A lysine stands on a helix of our target, holo-[acyl-carrier-protein] synthase from Mycoplasmatota, with a tyrosine one turn before it and a glutamate one turn after.

The target: MVGIDLVKVSRFNNKTDEFVKKILSDYEQKIFKEVHPDKKPLFLARAWALKEAIFKADNSQADFSKIVVYKKDNKWCSNGFELSISHEGSLLIAIAIKKGKNEC

The starting antibody Fv: VH: EVQLVESGGGLVKPGGSLKLSCAASGFKFKKFAMSWVRQTPEKRLELVAHIYSRSGETYYPDTVKGRFTISRDNAKNTLYLQMSSLKSEDTAMYYCTRDNHQDLRMDYWGQGTTLTVSS VL: DIVMTQSHKFMSTSVGDRVSITCKASQDVVPFLAWYQQRPGQSPKLLIYSANNRHTGVPDRFTGSGSGTDFTFTISSVQAEDLAVYYCQQRPMLHLTFGGGTKLEIK

Co-folded model of the target and the binder:
Amino acid sequence: MVGIDLVKVSRFNNKTDEFVKKILSDYEQKIFKEVHPDKKPLFLARAWALKEAIFKADNSQADFSKIVVYKKDNKWCSNGFELSISHEGSLLIAIAIKKGKNEC
Amino acid sequence: EVQLVESGGGLVKPGGSLKLSCAASGFKFKKFAMSWVRQTPEKRLELVAHIYSRSGETYYPDTVKGRFTISRDNAKNTLYLQMSSLKSEDTAMYYCTRDNHQDLRMDYWGQGTTLTVSS
Amino acid sequence: DIVMTQSHKFMSTSVGDRVSITCKASQDVVPFLAWYQQRPGQSPKLLIYSANNRHTGVPDRFTGSGSGTDFTFTISSVQAEDLAVYYCQQRPMLHLTFGGGTKLEIK
Repeated sequence: MVGIDLVKVSRFNNKTDEFVKKILSDYEQKIFKEVHPDKKPLFLARAWALKEAIFKADNSQADFSKIVVYKKDNKWCSNGFELSISHEGSLLIAIAIKKGKNEC
Repeated sequence: EVQLVESGGGLVKPGGSLKLSCAASGFKFKKFAMSWVRQTPEKRLELVAHIYSRSGETYYPDTVKGRFTISRDNAKNTLYLQMSSLKSEDTAMYYCTRDNHQDLRMDYWGQGTTLTVSS
Repeated sequence: DIVMTQSHKFMSTSVGDRVSITCKASQDVVPFLAWYQQRPGQSPKLLIYSANNRHTGVPDRFTGSGSGTDFTFTISSVQAEDLAVYYCQQRPMLHLTFGGGTKLEIK
């Protein structure tokens, strides 16, 4: 099962606290509060694109606030998925490949 | 070269108030989240309060919410903990910590200041 | 709240031995677990973050492993200066919680 999502980073300019709470897990919200304002749209765009890709790879992952995405050892991670991102100019693309029960 | 120095601890009667201070040096204080962590006589470690660097938002566990207030003065590189309605259960060594959310670690701790709440 | 359990409050070992300390979380904490060392009379010192990353200046003999709910901290060849209490800490929740500590004694 594979999912892919493409977004414009500018789509995530000036998002409300309610939007943020809908798409970010508690962990991600904790990080987001420390992100420089100029980098907040990119942060949200990455989270959104990764979670849309995850949802397309596994439709049971419909509540984005319950999905945790993070970077460890220069690799994007979420439990049960292989992830990759590419970002060029205003565009960001994410891919998710569903794995069996495994660890990132 | 990073240093965190706590002060203001002492003996206080139940119901009393006390303000702790933590002087920070050797780093850009305003760029870091800060926390107070206490160590009970039983050697348990407990988060007491947290303050974000950019948003200024605060967090308190239920055990101290409404009684303790964390604040910071970025011009003086100083973290504060105002404590009121003190209970014997608040007796502990209080540590100031630098809490880096980007790296998910409390990477520097002060030496601590002791609060004793006793009749 | 996430409860962090260190099942052994005390462990005894000898210089040169390999020792492992365990920590169990009541909920999945992903790999966001830290290990701290507290030597007698000193404040806690960070050794391991994100389950298996050594903090700057931490000797190679200290390693961490695990994910989800089950975590292990290992000293591959214990030294006399490793006499300390070791605490685990979960990081994902705003209410950061610590394990009860494991005191390592050197024979």

HC and LC mark the antibody's heavy and light chains, each numbered sequentially, and unmarked residues are the target's. Every structure and binding verdict here is computed, and none is checked by experiment. Each mutant faces the best design so far, the incumbent. We begin with one that has no reliable pose on the target.

Would we regret ordering HC Arg54 to Gln? Not really; predicted binding is about unchanged. In this mutant's model, the CDR-H2 glutamine rests against Glu34 and makes a backbone hydrogen bond to it. That brings no clear advantage, so the incumbent stays.

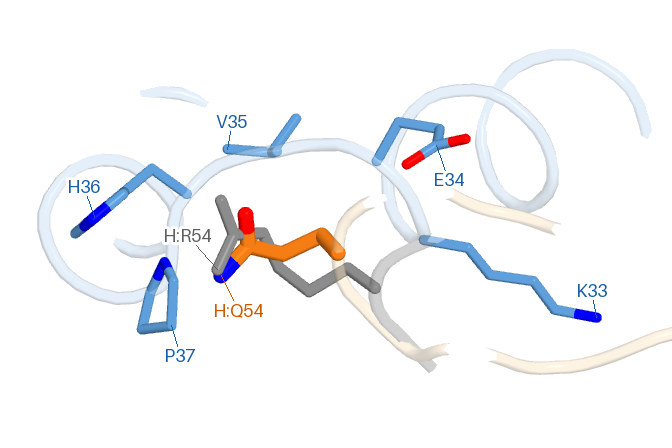
HC Arg54 to Gln near Glu34, with the old side chain gray, the new one orange and target residues blue. Here and below, any dashes link polar atoms that lie close in one sampled model; the discussion ignores those that don't recur across predictions.

Would HC Glu57 to Lys with HC Leu104 to Ile strengthen the grip? No, the predicted grip weakens. One reverses a charge in CDR-H2 and the other moves a side-chain branch in CDR-H3, but neither design docks convincingly, so contacts cannot say why.

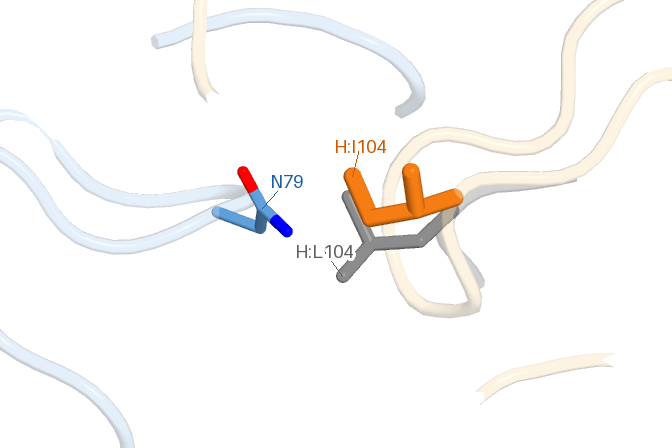
HC Leu104 to Ile near Asn79, with the old binder laid onto the new pose.

Does HC His101 to Arg with LC Met93 to Asn cost us anything? Yes, predicted binding falls. CDR-H3 gains a long cation and CDR-L3 a polar amide, with no dependable pose to show which matters.

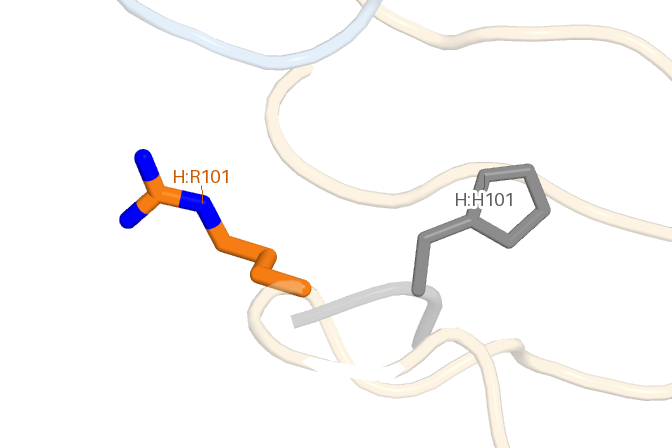
HC His101 to Arg, with the old binder laid onto the new pose and no target residue close enough to draw.

Which way does affinity move when HC Arg54 to Gln accompanies HC His101 to Arg? Downward, by prediction. The pose is again uncertain. Since the glutamine alone is neutral, suspicion falls on HC Arg101, at least in this pairing.

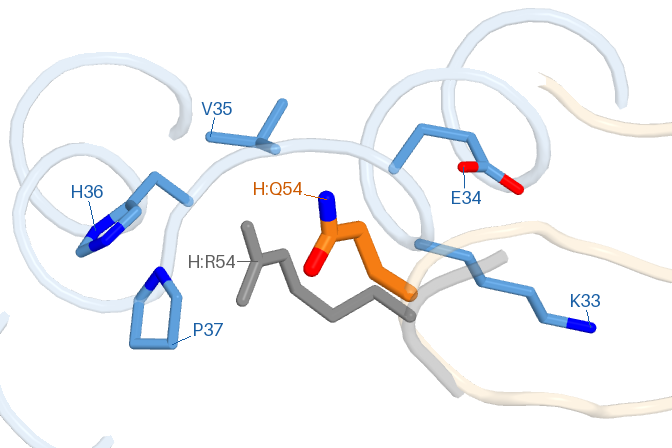
HC Arg54 to Gln beside the target stretch from Lys33 to Pro37.

Is the effect of HC Glu57 to Trp with HC Gln102 to Leu positive, negative or null? Negative, the prediction says. Both trade polar side chains for greasier ones, yet no trustworthy interface emerges to explain the decline.

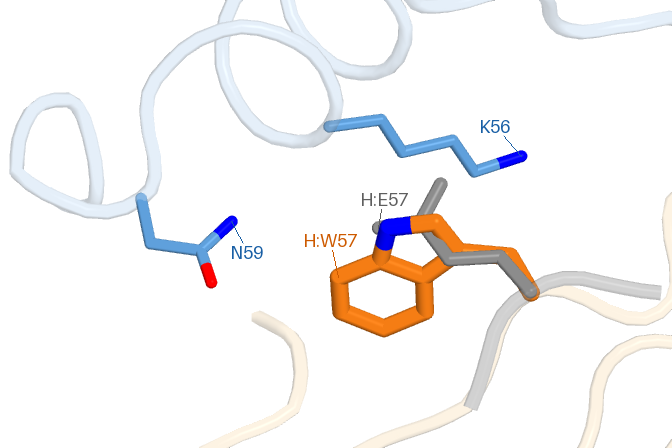
HC Glu57 to Trp near Lys56 and Asn59, with the old binder laid onto the new pose.

Does LC Phe32 to Leu with LC Met93 to Val favour or disfavour binding? Neither, as modelled. The CDR-L1 leucine lies against Tyr27 and Tyr70, while the valine only grazes Lys30. The starting design remains the incumbent.

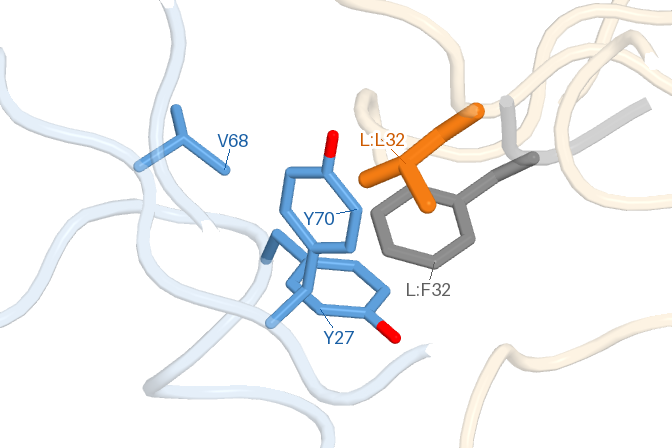
LC Phe32 to Leu among Tyr27, Val68 and Tyr70.

Is LC Pro92 to Tyr an order we would regret? No, predicted binding improves greatly. Where the incumbent has no settled pose, this mutant sets a CDR-L3 tyrosine against Asp26, Tyr27 and Val68. The broad ring probably anchors the loop on this partly nonpolar patch, and removing proline may also free the backbone. This becomes the incumbent.

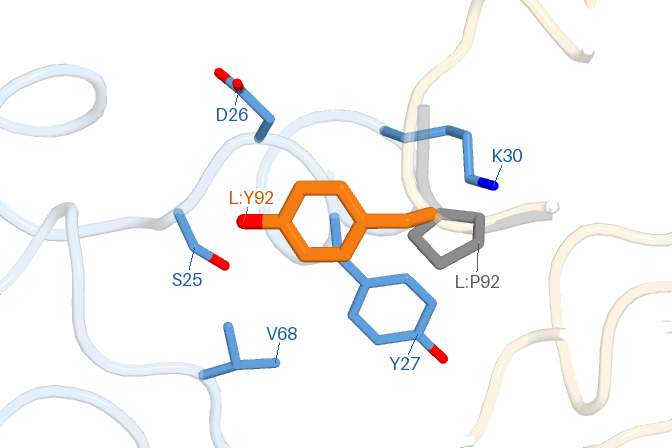
LC Pro92 to Tyr beside Asp26, Tyr27 and Val68.

Would LC Val30 to Gly tighten the hold? No, the modelled hold is far weaker. The CDR-L1 valine sits against Val68 and Tyr70, whereas glycine keeps no steady contact. LC Phe32 now reaches Val68, but LC Asn53 loses its hydrogen bonds to Lys72 and Asp73. The valine seems to help seat the neighbouring loop too.

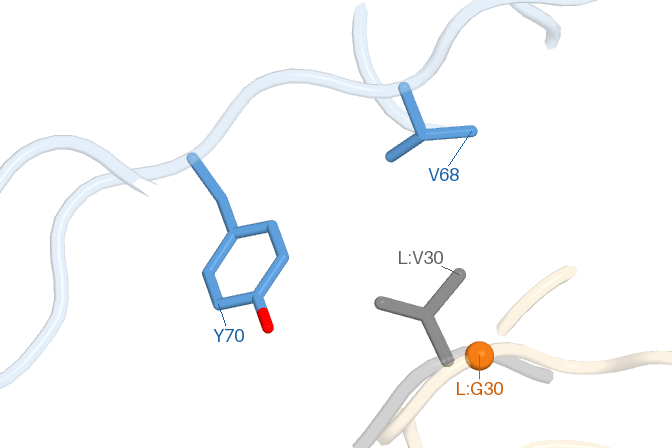
LC Val30 to Gly facing Val68 and Tyr70.

Do we pay anything for LC Leu94 to Asp? No, predicted binding holds about level. This CDR-L3 position trades contact with Lys30 for a salt bridge to Lys33, and HC Ser55 gains a hydrogen bond to the Lys33 backbone. However, LC Arg91 now lies near the like charge of Lys30. Gains and losses plausibly cancel, and we keep the leucine.

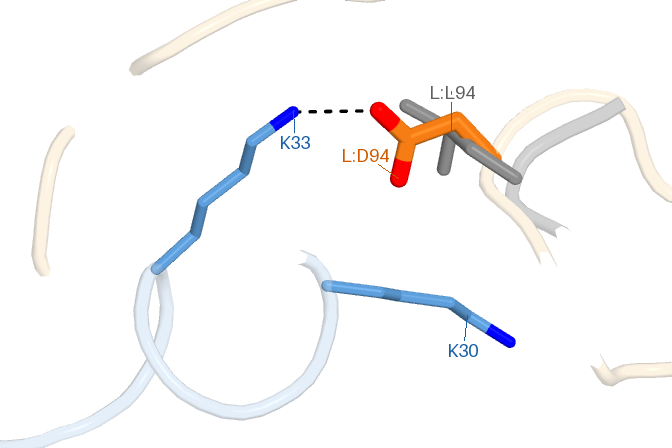
LC Leu94 to Asp near Lys30 and Lys33.

Where does affinity go with HC Tyr52 to His and HC Leu104 to Ile? Steeply downward, in the prediction. The tyrosine hydrogen-bonds to the Lys30 backbone and leans on Lys33 and Glu34, while the leucine meets Tyr27. The mutant has no reliable pose. Histidine's shorter reach or isoleucine's different shape could be responsible; we cannot separate them.

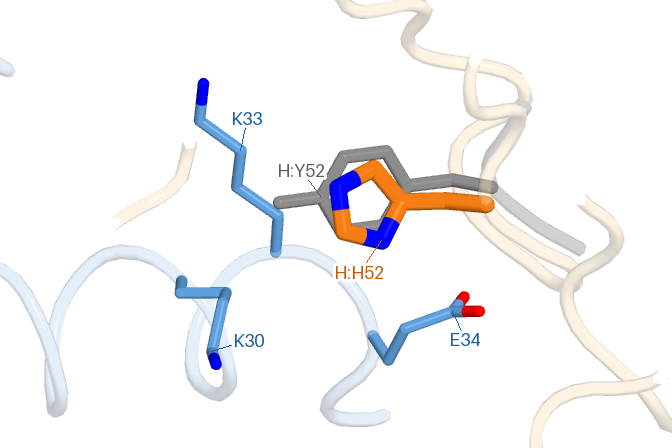
HC Tyr52 to His near Lys30, Lys33 and Glu34, with the mutant laid onto the earlier design's pose.

Is LC Leu96 to Glu positive, negative or null for affinity? Positive, as computed. The CDR-L3 leucine hardly reaches Lys30, but glutamate forms a salt bridge with it. HC Arg54 also gains contact with Pro37. LC Arg91 comes close to Lys30 here too, but the acid presumably offsets that repulsion. We have a new incumbent.

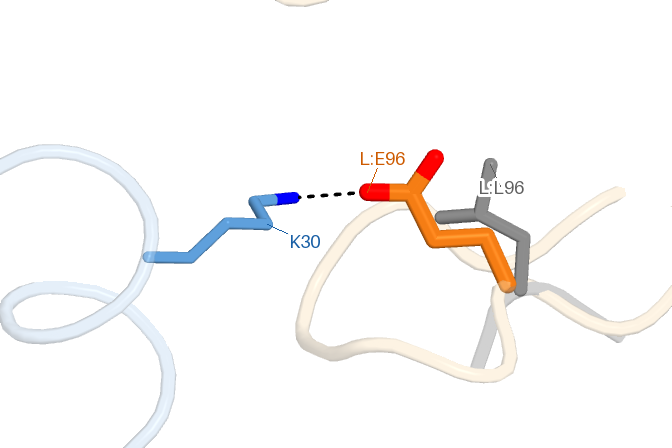
LC Leu96 to Glu beside Lys30.

Is binding favoured or disfavoured by LC Pro31 to Phe? Strongly disfavoured, the model predicts. Both residues touch Tyr70, so the larger ring finds no new partner. Meanwhile LC Asn53 loses its hydrogen bonds to Lys72 and Asp73, and HC Arg54 leaves Pro37. Extra bulk in CDR-L1, or the loss of proline's rigidity, may shift the whole antibody.

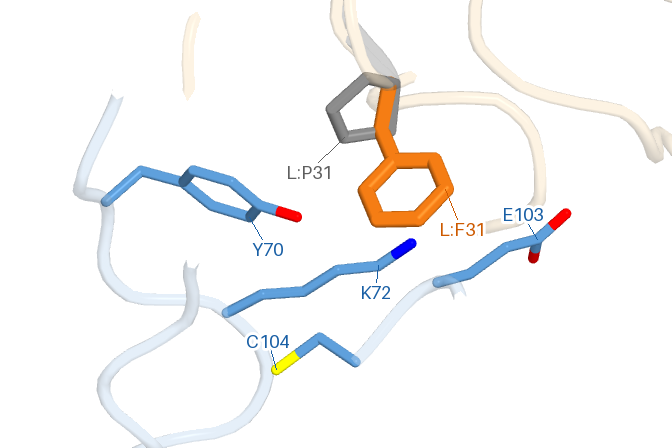
LC Pro31 to Phe near Tyr70 and Lys72.

Would we regret LC Phe32 to Leu on its own? Probably; predicted binding gets worse. Phenylalanine spans Tyr27 and Tyr70, while leucine here keeps only Tyr27. Leucine touched both in the earlier, neutral double mutant, but that had different neighbours and an unsettled rival. In the present interface, the aromatic ring appears to bridge the tyrosines better.

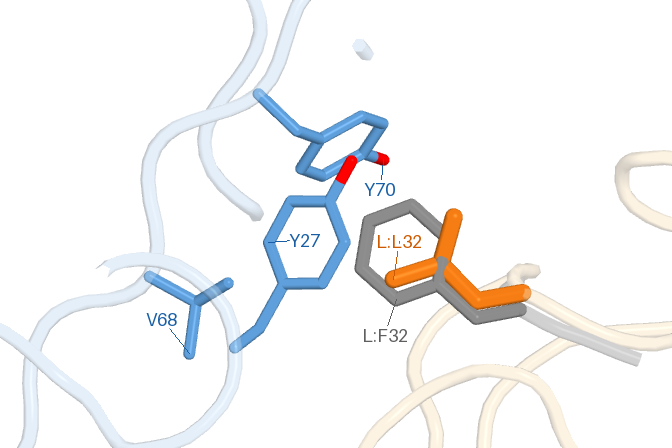
LC Phe32 to Leu near Tyr27, Val68 and Tyr70.

Would HC Arg54 to Gln with LC Arg91 to Tyr strengthen the grip? Yes, the predicted grip is stronger. LC Tyr91 keeps the backbone hydrogen bond to Lys30 without placing a positive charge beside it. HC Gln54 gives up the arginine's Pro37 contact and backbone bond to Glu34, and lies along Glu34, Val35 and His36.

Elsewhere, hydrogen bonds appear from the HC Ala33 backbone to Glu34, HC Tyr52 to the Lys30 backbone, and the HC Asp103 backbone to Lys30. HC His101 loses touch with Glu34, and HC Leu104 with Tyr27. Relief of repulsion is a tempting explanation, but neither replacement is isolated on this background. Both pass into the new incumbent.

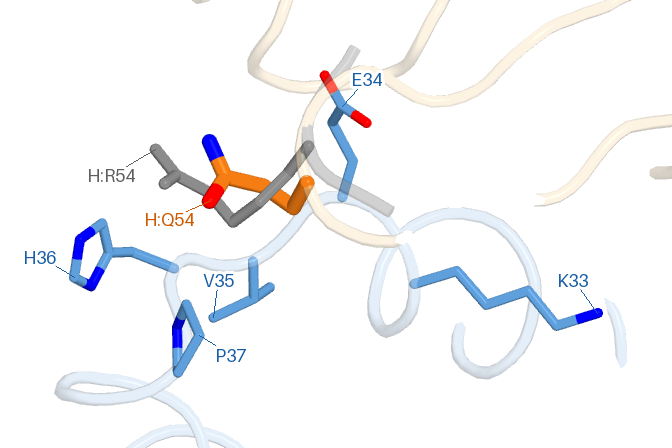
HC Arg54 to Gln alongside Glu34, Val35, His36 and Pro37.

Does LC Asn52 to Asp cost us any binding? No, it is predicted to hold about steady. A CDR-L2 hydrogen bond to Lys72 becomes a salt bridge, but LC Ser50 exchanges its own hydrogen bond to that lysine for simple contact. The trade seems even, so the asparagine stays.

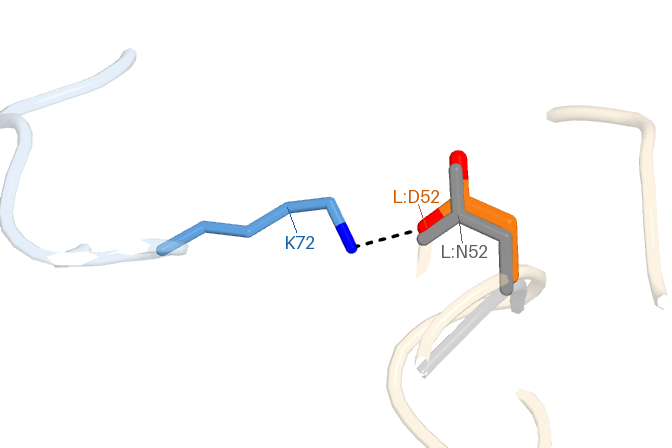
LC Asn52 to Asp beside Lys72.

Which direction does affinity take with LC Phe32 to Arg and LC Tyr91 to Arg? Sharply downward, by prediction. The incumbent's ring against Tyr27 and Tyr70 and its backbone bond to Lys30 give way to an uncertain pose. Earlier incumbents dock with LC Arg91, so losing the phenylalanine may matter more, though two added cations near Lys30 could act together.

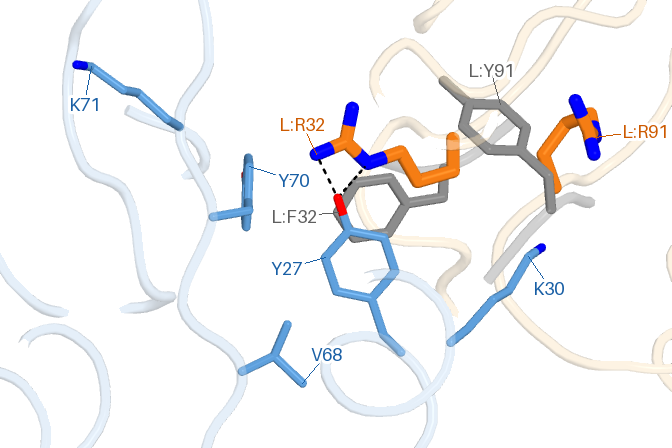
LC Phe32 to Arg and LC Tyr91 to Arg near Tyr27, Lys30 and Tyr70.

The best design therefore carries HC Gln54, LC Tyr91, LC Tyr92 and LC Glu96. It has a confidently modelled interface and is predicted to bind far better than the start.

Its sequence: VH: EVQLVESGGGLVKPGGSLKLSCAASGFKFKKFAMSWVRQTPEKRLELVAHIYSQSGETYYPDTVKGRFTISRDNAKNTLYLQMSSLKSEDTAMYYCTRDNHQDLRMDYWGQGTTLTVSS VL: DIVMTQSHKFMSTSVGDRVSITCKASQDVVPFLAWYQQRPGQSPKLLIYSANNRHTGVPDRFTGSGSGTDFTFTISSVQAEDLAVYYCQQYYMLHETFGGGTKLEIK

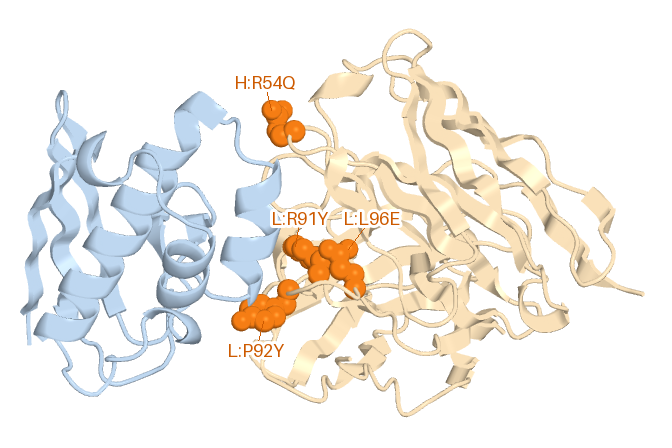
The final complex, with the target pale blue, the binder pale orange and side chains that differ from the start as orange spheres.

So what does this target want? The predictions favour covering Tyr27, Val68 and Tyr70 with well-fitted rings and nonpolar side chains: tyrosine at LC 92, phenylalanine at LC 32, valine at LC 30 and proline at LC 31. At Lys30 they favour an acid at LC 96 and an uncharged tyrosine at LC 91, the latter supported only together with HC Gln54.

Around this core, the favoured model has HC Tyr52, HC Ser53, HC Gln54 and HC Leu104 along the Lys30 to His36 stretch, with HC Glu57 pairing with Lys33. Small polar residues, LC Ser50, LC Asn52 and LC Asn53, hydrogen-bond to Lys72, the last also to Asp73.

The predictions argue against shrinking LC 30 or LC 32, putting a bulky ring at LC 31, and crowding Lys30 with positive charge. Nor do they reward every salt bridge: those at LC 94 and LC 52 each displace an existing contact and leave expected binding about where it was.